The binder covers a surface of the sporulation protein YabP made mostly of beta strands, where greasy valine, phenylalanine and leucine side chains lie beside a group of acidic ones. Such a surface offers hydrophobic packing, salt bridges and backbone hydrogen bonds.

Target sequence: MEEQRQRAKPHKVMLDKRAHAMISGVQEVVSFDEKEVILETEQGTLTIKGEDLKVSRLTVEQGEVDIGGRMDSFVYSESRGRKAQGESFLGRLFK

Starting binder, an antibody Fv: VH: EVQLQQSGAELVRPGASVKLSCTTSGFPIIRYNIHWVKQRPEQGLEWIGRLLPRIGRAKYDPKFQGKATITVDTSSNTAYLHLSSLTSEDTAVYYCDGFRFLNMVTYWGPGTSVTVSS VL: DIVMTQSPSSLTVTTGEKVTMTCKSSQSLDASFEGIYLLTWYQQKPGQSPKLLIYWASRRASGVPDRFTGSGSGTDFTLSISGVQAEDLAVYYCQNYLGSPWTFGAGTKLELK

Backbone model:
Amino acid sequence: MEEQRQRAKPHKVMLDKRAHAMISGVQEVVSFDEKEVILETEQGTLTIKGEDLKVSRLTVEQGEVDIGGRMDSFVYSESRGRKAQGESFLGRLFK
Amino acid sequence: EVQLQQSGAELVRPGASVKLSCTTSGFPIIRYNIHWVKQRPEQGLEWIGRLLPRIGRAKYDPKFQGKATITVDTSSNTAYLHLSSLTSEDTAVYYCDGFRFLNMVTYWGPGTSVTVSS
Amino acid sequence: DIVMTQSPSSLTVTTGEKVTMTCKSSQSLDASFEGIYLLTWYQQKPGQSPKLLIYWASRRASGVPDRFTGSGSGTDFTLSISGVQAEDLAVYYCQNYLGSPWTFGAGTKLELK
């Protein structure tokens, strides 16, 4: 049921001069601030790190997000139950 | 249809700890950001903190640092609020709120009453 | 921290009147995209959980009557209710969604004469 509505938009990233990113296929904006933007996409969780990051455009119906600032990294992580050791490691650190 | 369930009322003594639960039904908790909100009797709403279940990261209002800990068990679709070193100032109703930014969908739980009494 | 200041603390009105309440933030809530301000209004009726009323300063949540109007920009925001009805008796809260902590205002209580 929910799959049909969420699969309408292909995920793509266009990065211009490391200063402007145009991102489609976004299913959720998980969090954002000047150093980090975290997006849910059909291809997994996308973490963008940088400086002076700002969401410059957001289209709710299209799932499009434009980000300005200086972008240092784009990292995808898997959202399956068994994730990389990092989550298990972080769980141990926060007890 | 889609609801959050919260654990029942708590009567606890000063200095004790309590762990409140918030369970989603009709949707997976991992797809939502989980906020906890405090409301003392006849007072306004206070934001305690937020957990991002997808990445396991929480943030807190500084005045709740050391007081509150928010965790989640995604397999049981349950978030938890742990409150430590309870005082009379912790007597309140505690709400959980499941939130998605893009759709601006919020689901508020019914609240859990905590009474700290000697 | 972003401080949210609501006024007045209470309003007493007769049904059918128009009411206006304000919310000021200590910092701009500009999301820097499409003129969106990350300010939310909630309605809380006695004995109930808060209910989302207005998001992004001016957009009505699903099922919210069109007599509720959010407006404003930057640091200054307004919630208006045209033709107040008995079921509108509640406390209204604004909340910042721009930066942690995601603080609430102290609320504006709406009462009938």

Residues are numbered sequentially along each chain, not by an antibody scheme, and binder residues are marked heavy or light. All structures and binding effects here are computed, not measured, and may be mistaken.

Light Ser32, in CDR-L1, rests against target Lys54. What does light Ser32 to Phe do?

Prediction: The modelled interaction gets much stronger, and this design becomes the running best. The binder shifts, and the ring meets target Phe32, Asp33, Val37, Leu53, Lys54 and Val55. Light Phe32 and Glu34 both gain backbone hydrogen bonds with target Val55. The ring probably fills a largely hydrophobic patch that serine cannot reach.

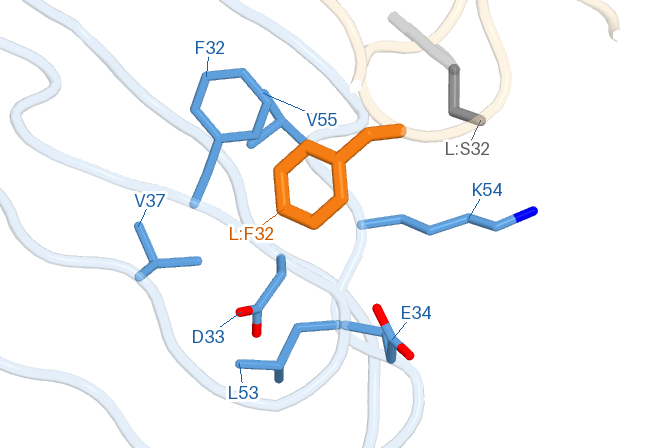
Light Ser32 to Phe near target Phe32, Val37, Leu53 and Val55, with the old side chain overlaid in gray, the new one orange and target residues blue. Here and below, any dashes link polar atoms that lie close in one sampled model; the discussion ignores those that don't recur across predictions.

Heavy Ile30 grazes target Arg80, and light Leu98 grazes target Phe32. How do heavy Ile30 to Arg and light Leu98 to Tyr fare together?

Prediction: The pair is predicted to weaken binding. The arginine sits near the like charge of target Arg80, the tyrosine finds no lasting partner, and heavy Asn33 loses its hydrogen bond to the backbone of target Val30. This design alone cannot separate the edits.

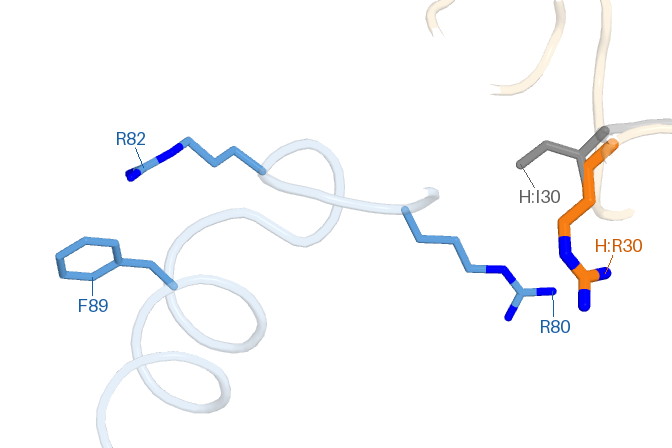
Heavy Ile30 to Arg, with target Arg80, Arg82 and Phe89.

Light Phe33 lies against target Phe32, Val55 and Leu58, and light Leu38 against target Phe32. What about light Phe33 to Tyr with light Leu38 to Phe?

Prediction: The modelled interaction gets much weaker. The binder shifts, the tyrosine moves to target Lys54 and Ser56, and the new phenylalanine only brushes target Phe32. The hydroxyl, the added bulk or both may be unwelcome in this greasy cluster.

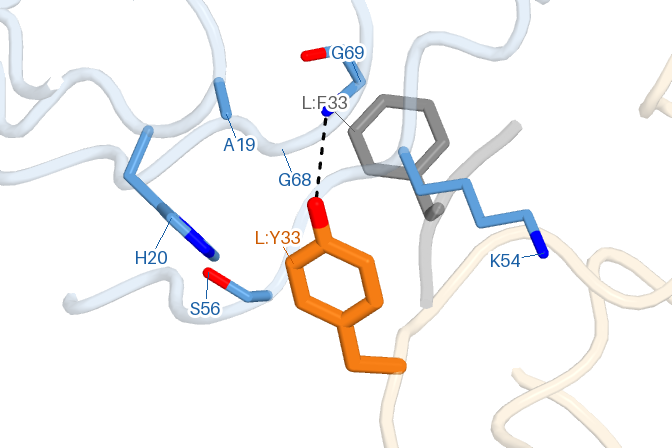
Light Phe33 to Tyr, overlaid near target Lys54 and Ser56.

Light Phe32 fills the patch around target Val37 and Val55, while light Leu98 skims target Phe32. What follows from light Phe32 to Ser plus light Leu98 to Tyr?

Prediction: Binding is predicted to weaken greatly. Both new residues make only glancing contact, and light Glu34 loses its hold on target Val55 and Ser56. Undoing the earlier gain at light position 32 is the likely main cause.

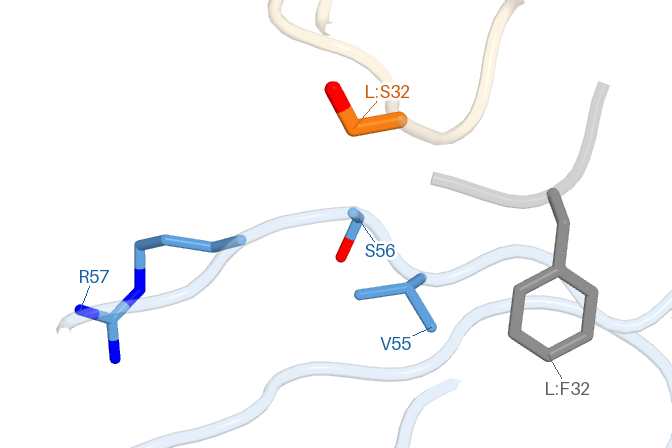
Light Phe32 to Ser, overlaid near target Val55, Ser56 and Arg57.

Heavy Phe101, in CDR-H3, touches target Val29 and Phe32 and hydrogen-bonds through its backbone to target Glu28. Light Tyr97 brushes target Phe32. How do heavy Phe101 to His and light Tyr97 to Asp fare?

Prediction: They are predicted to be very harmful. No reliable bound arrangement emerges, so the new contacts are unknown. More polar side chains may be a poor match for target Phe32.

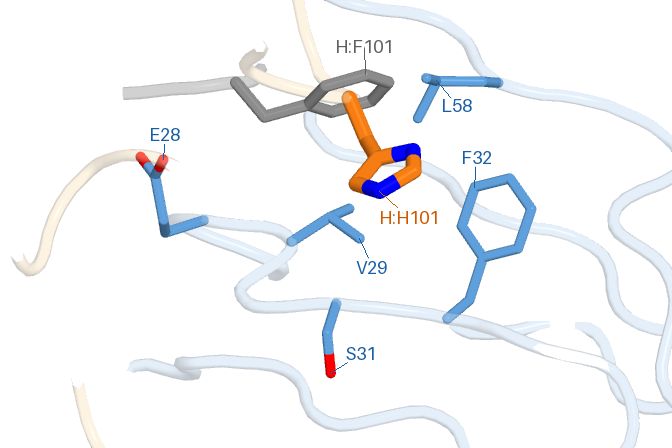
Heavy Phe101 to His, with target Glu28, Val29 and Phe32.

What does light Leu98 to Tyr do alone, at a CDR-L3 position that just reaches target Phe32?

Prediction: The modelled interaction gets weaker. Tyrosine adds no firmer contact, while heavy Asn33 loses its bond to target Val30 and heavy Leu102 leaves target Gln27. The larger ring may disturb how the heavy chain sits, which could also account for the earlier result with heavy Arg30.

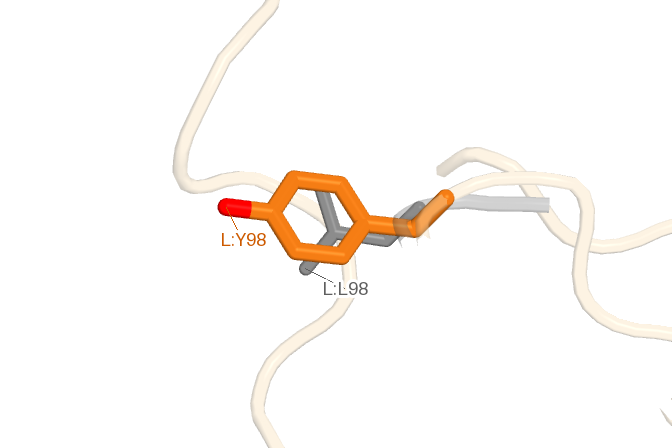
Light Leu98 to Tyr, with no target residue near enough to draw.

Heavy Asn103 has no stable contact, while light Phe32 and Phe33 both press on target Phe32 and Val55. What comes of heavy Asn103 to Leu, light Phe32 to Met and light Phe33 to Tyr?

Prediction: Together they are predicted to weaken binding sharply. The leucine finds no partner, the methionine holds only target Val55, and the tyrosine moves to target Ser56 and Arg57. New salt bridges elsewhere apparently cannot replace the aromatic packing.

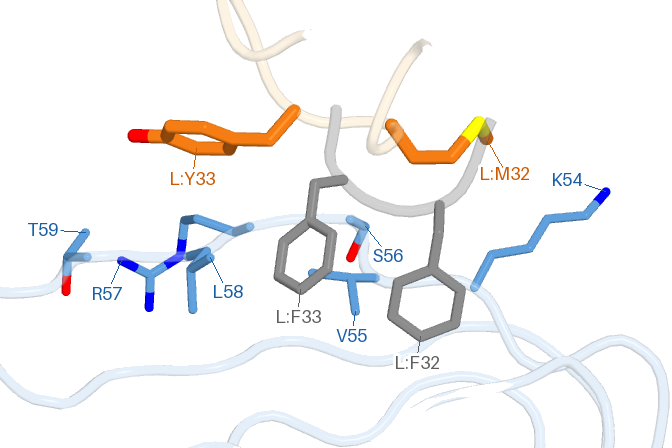
Light Phe32 to Met and Phe33 to Tyr, overlaid along target Lys54 through Thr59.

In CDR-H1, heavy Pro28 has no lasting contact, and heavy Arg31 forms a salt bridge with target Glu40. What do heavy Pro28 to Thr and heavy Arg31 to Lys do?

Prediction: The pair is predicted to be helpful, and both edits join the running best. Neither new residue holds the target steadily in this model, so the contacts do not explain the gain.

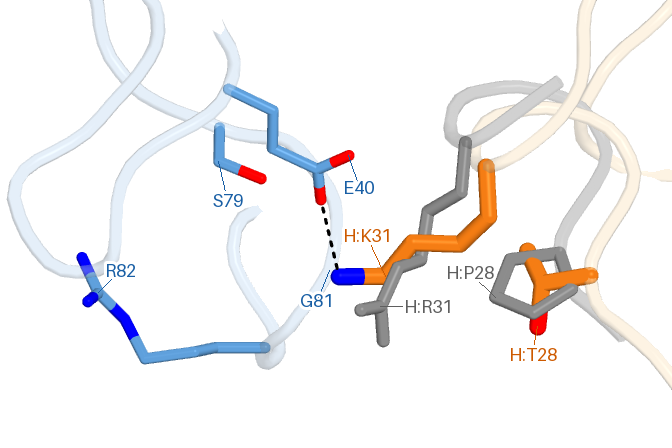
Heavy Arg31 to Lys and Pro28 to Thr, with target Glu40, Ser79, Gly81 and Arg82.

Light Phe32 nestles among target Phe32, Val37, Leu53 and their neighbours. How does light Phe32 to Trp fare?

Prediction: The modelled interaction gets much weaker. Tryptophan rests only on target Lys54, suggesting that its double ring is too large for the space phenylalanine fills.

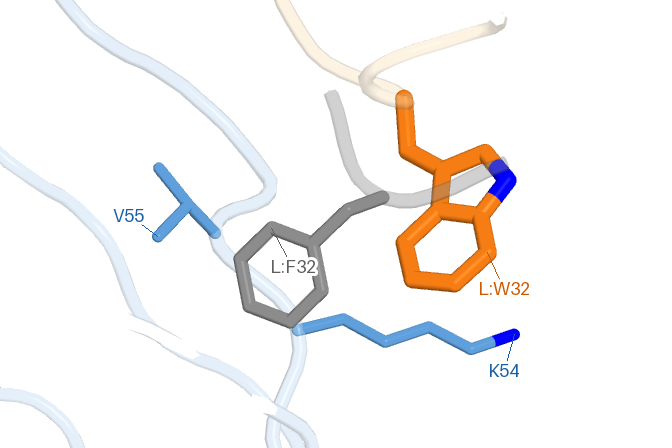
Light Phe32 to Trp, overlaid near target Lys54 and Val55.

Light Ala31 makes faint contact with target Lys54. What about light Ala31 to Gly?

Prediction: The edit is predicted to be harmless, and the running best stays as it is. Glycine keeps the faint contact, so the methyl group probably contributes little.

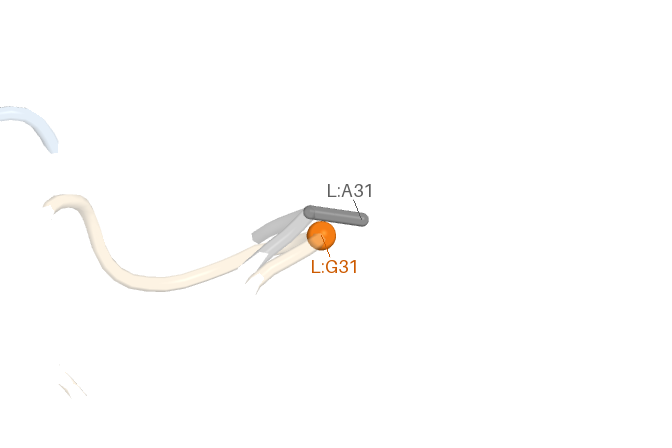
Light Ala31 to Gly, with no target residue close enough to show.

In the running best, heavy Ile30 leans on target Arg80. What does heavy Ile30 to Arg do by itself?

Prediction: Modelled binding is about unchanged, and the edit is not kept. Arginine swaps that packing for a hydrogen bond to the backbone of target Ser79, plausibly an even trade.

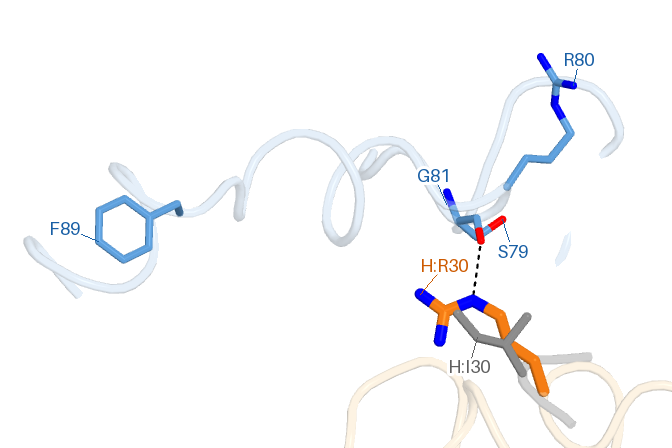
Heavy Ile30 to Arg, with target Ser79, Arg80 and Gly81.

Heavy Arg54, in CDR-H2, touches target Val30 and pairs with target Glu40. Light Phe33 covers target Phe32, Val55 and Leu58, while light Arg60 has no regular partner. What follows from heavy Arg54 to Trp, light Phe33 to Leu and light Arg60 to Ser?

Prediction: The combination is predicted to be very harmful. Tryptophan touches target Glu40 but cannot form a salt bridge, leucine merely skims target Ser56, and serine stays unengaged. Lost charge pairing and lost packing may both matter.

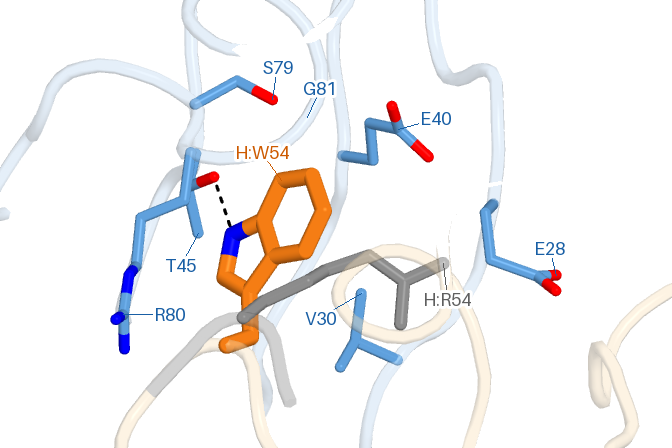
Heavy Arg54 to Trp, with target Val30, Glu40 and Thr45.

Heavy Ile30 meets target Arg80, heavy Arg54 pairs with target Glu40, and light Glu34 bonds to the backbone of target Val55. How do heavy Ile30 to Arg, heavy Arg54 to Val and light Glu34 to Pro fare?

Prediction: The modelled interaction gets far weaker. Arginine grazes target Ser79, valine settles on target Thr45 without the salt bridge, and proline, which lacks an amide hydrogen, loses the backbone bond. Since heavy Arg30 is tolerated alone, the other edits are likelier causes.

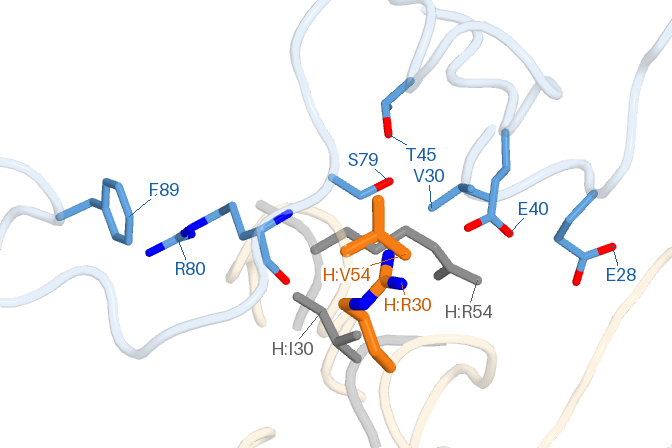
Heavy Arg54 to Val and Ile30 to Arg, with target Glu40, Thr45, Ser79 and Arg80.

Heavy Asn103 lacks a steady partner, and light Glu34 holds target Val55 and Ser56. What about heavy Asn103 to Phe with light Glu34 to Pro?

Prediction: These edits are predicted to weaken binding. The ring reaches target Val60, but proline gives up the backbone bond and most of its packing, and light Ile36 leaves target Leu58. Those losses seem to outweigh the new contact.

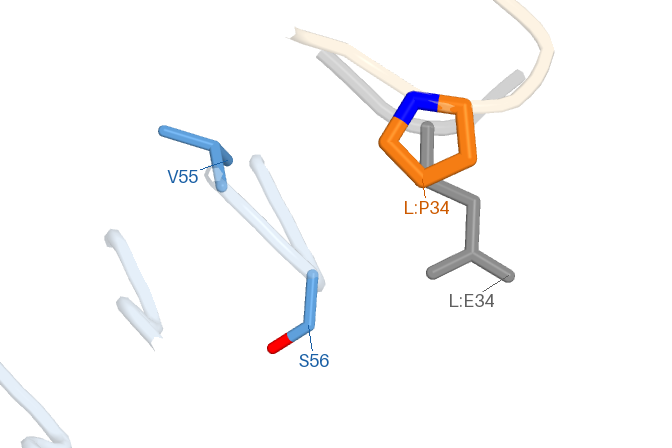
Light Glu34 to Pro, with target Val55 and Ser56.

What does heavy Asn103 to Phe do alone at this unengaged CDR-H3 position?

Prediction: It is predicted to be harmless, with no change of running best. The ring again meets target Val60, apparently adding little. That points to the proline as the trouble in the previous pair.

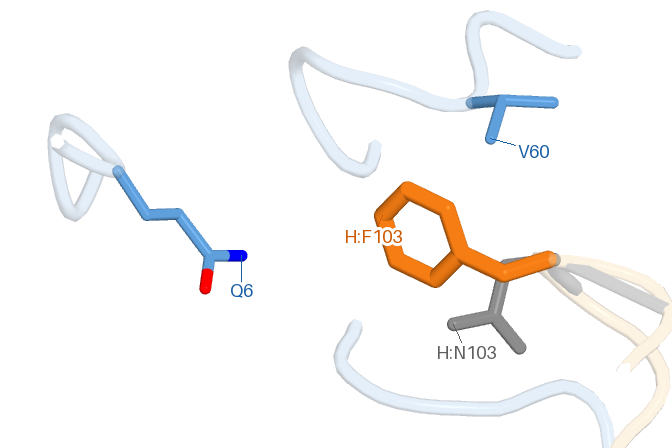
Heavy Asn103 to Phe, with target Gln6 and Val60.

Heavy Pro53 has no stable contact, and heavy Lys59 just reaches target Asp33. What comes of heavy Pro53 to Tyr and heavy Lys59 to His?

Prediction: The modelled interaction gets weaker. Tyrosine lies against target Arg80, histidine finds no partner, and heavy Asn33 loses its bond to target Val30. Heavy Ile55 gains packing, so CDR-H2 may be rearranging at a net cost.

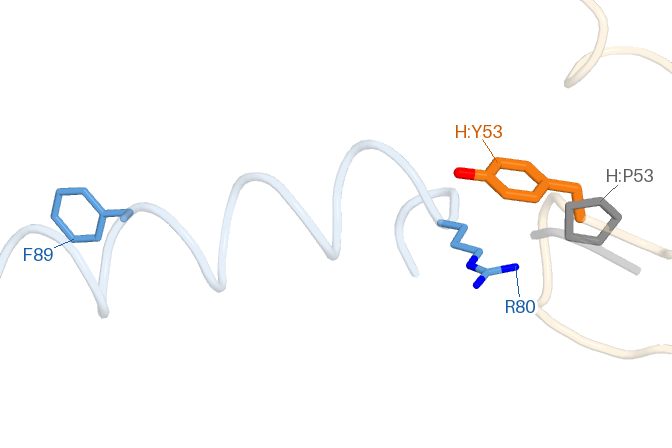
Heavy Pro53 to Tyr, with target Arg80 and Phe89.

Light Ala31 brushes target Lys54, and light Glu34 engages target Val55 and Ser56. How do light Ala31 to Gly and light Glu34 to Pro fare?

Prediction: Modelled binding stays about level, and neither edit is kept. Proline again lacks the backbone bond, but here sits snugly against target Val55 and Ser56. Glycine may give the loop enough freedom to accommodate it.

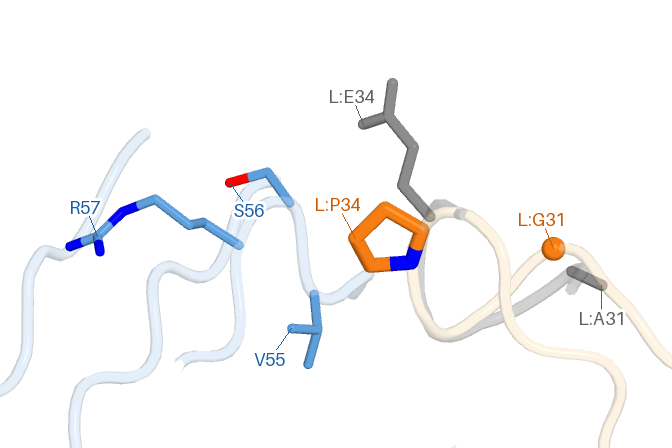
Light Glu34 to Pro and Ala31 to Gly, with target Val55, Ser56 and Arg57.

Heavy Asn103 and light Tyr37 have no lasting contacts, and light Tyr97 skims target Phe32. What do heavy Asn103 to Phe, light Tyr37 to Asn and light Tyr97 to Asn do?

Prediction: They are predicted to strengthen binding, and all three join the running best. The phenylalanine meets target Val60, while neither asparagine adds a contact. Heavy Phe103 is neutral alone, so the light edits probably contribute, though the contacts do not show how.

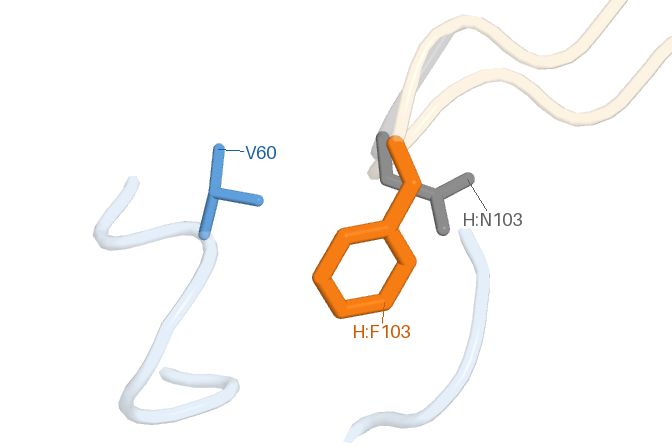
Heavy Asn103 to Phe, beside target Val60.

This design is the best overall, with much stronger predicted binding than the start. It carries heavy Pro28 to Thr, Arg31 to Lys and Asn103 to Phe, along with light Ser32 to Phe, Tyr37 to Asn and Tyr97 to Asn.

Final sequence: VH: EVQLQQSGAELVRPGASVKLSCTTSGFTIIKYNIHWVKQRPEQGLEWIGRLLPRIGRAKYDPKFQGKATITVDTSSNTAYLHLSSLTSEDTAVYYCDGFRFLFMVTYWGPGTSVTVSS VL: DIVMTQSPSSLTVTTGEKVTMTCKSSQSLDAFFEGINLLTWYQQKPGQSPKLLIYWASRRASGVPDRFTGSGSGTDFTLSISGVQAEDLAVYYCQNNLGSPWTFGAGTKLELK

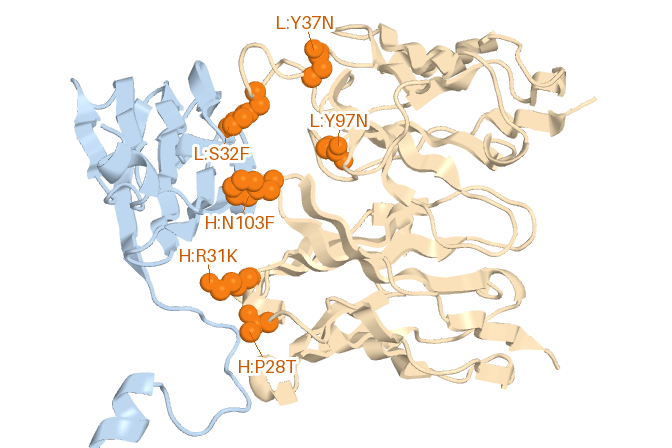
The final complex, with the target pale blue, the binder pale orange and side chains that differ from the start as orange spheres.

Above all, the predictions favor well-fitted hydrophobic rings around target Phe32, Val55 and Leu58. Phenylalanine at light position 32 has the clearest support, since both serine and tryptophan fare far worse. Light Phe33 and heavy Phe101 complete the cluster, and every design replacing either suffers, although always alongside other edits. Light Trp56 and heavy Phe103 extend the cover to target Val60.

On the acidic side, the models favor positive charge: heavy Arg54, Arg100 and, in the final complex, Lys31 pair with target Glu40, and heavy Arg57 with target Glu36. They also favor keeping the backbone bonds from light positions 32 and 34 to target Val55 and from heavy positions 101 and 102 to target Glu28, plus the bond from heavy Asn33 to target Val30. They argue against tyrosine at light position 98 and, less directly, against an uncharged residue at heavy position 54 or proline at light position 34 without the nearby glycine.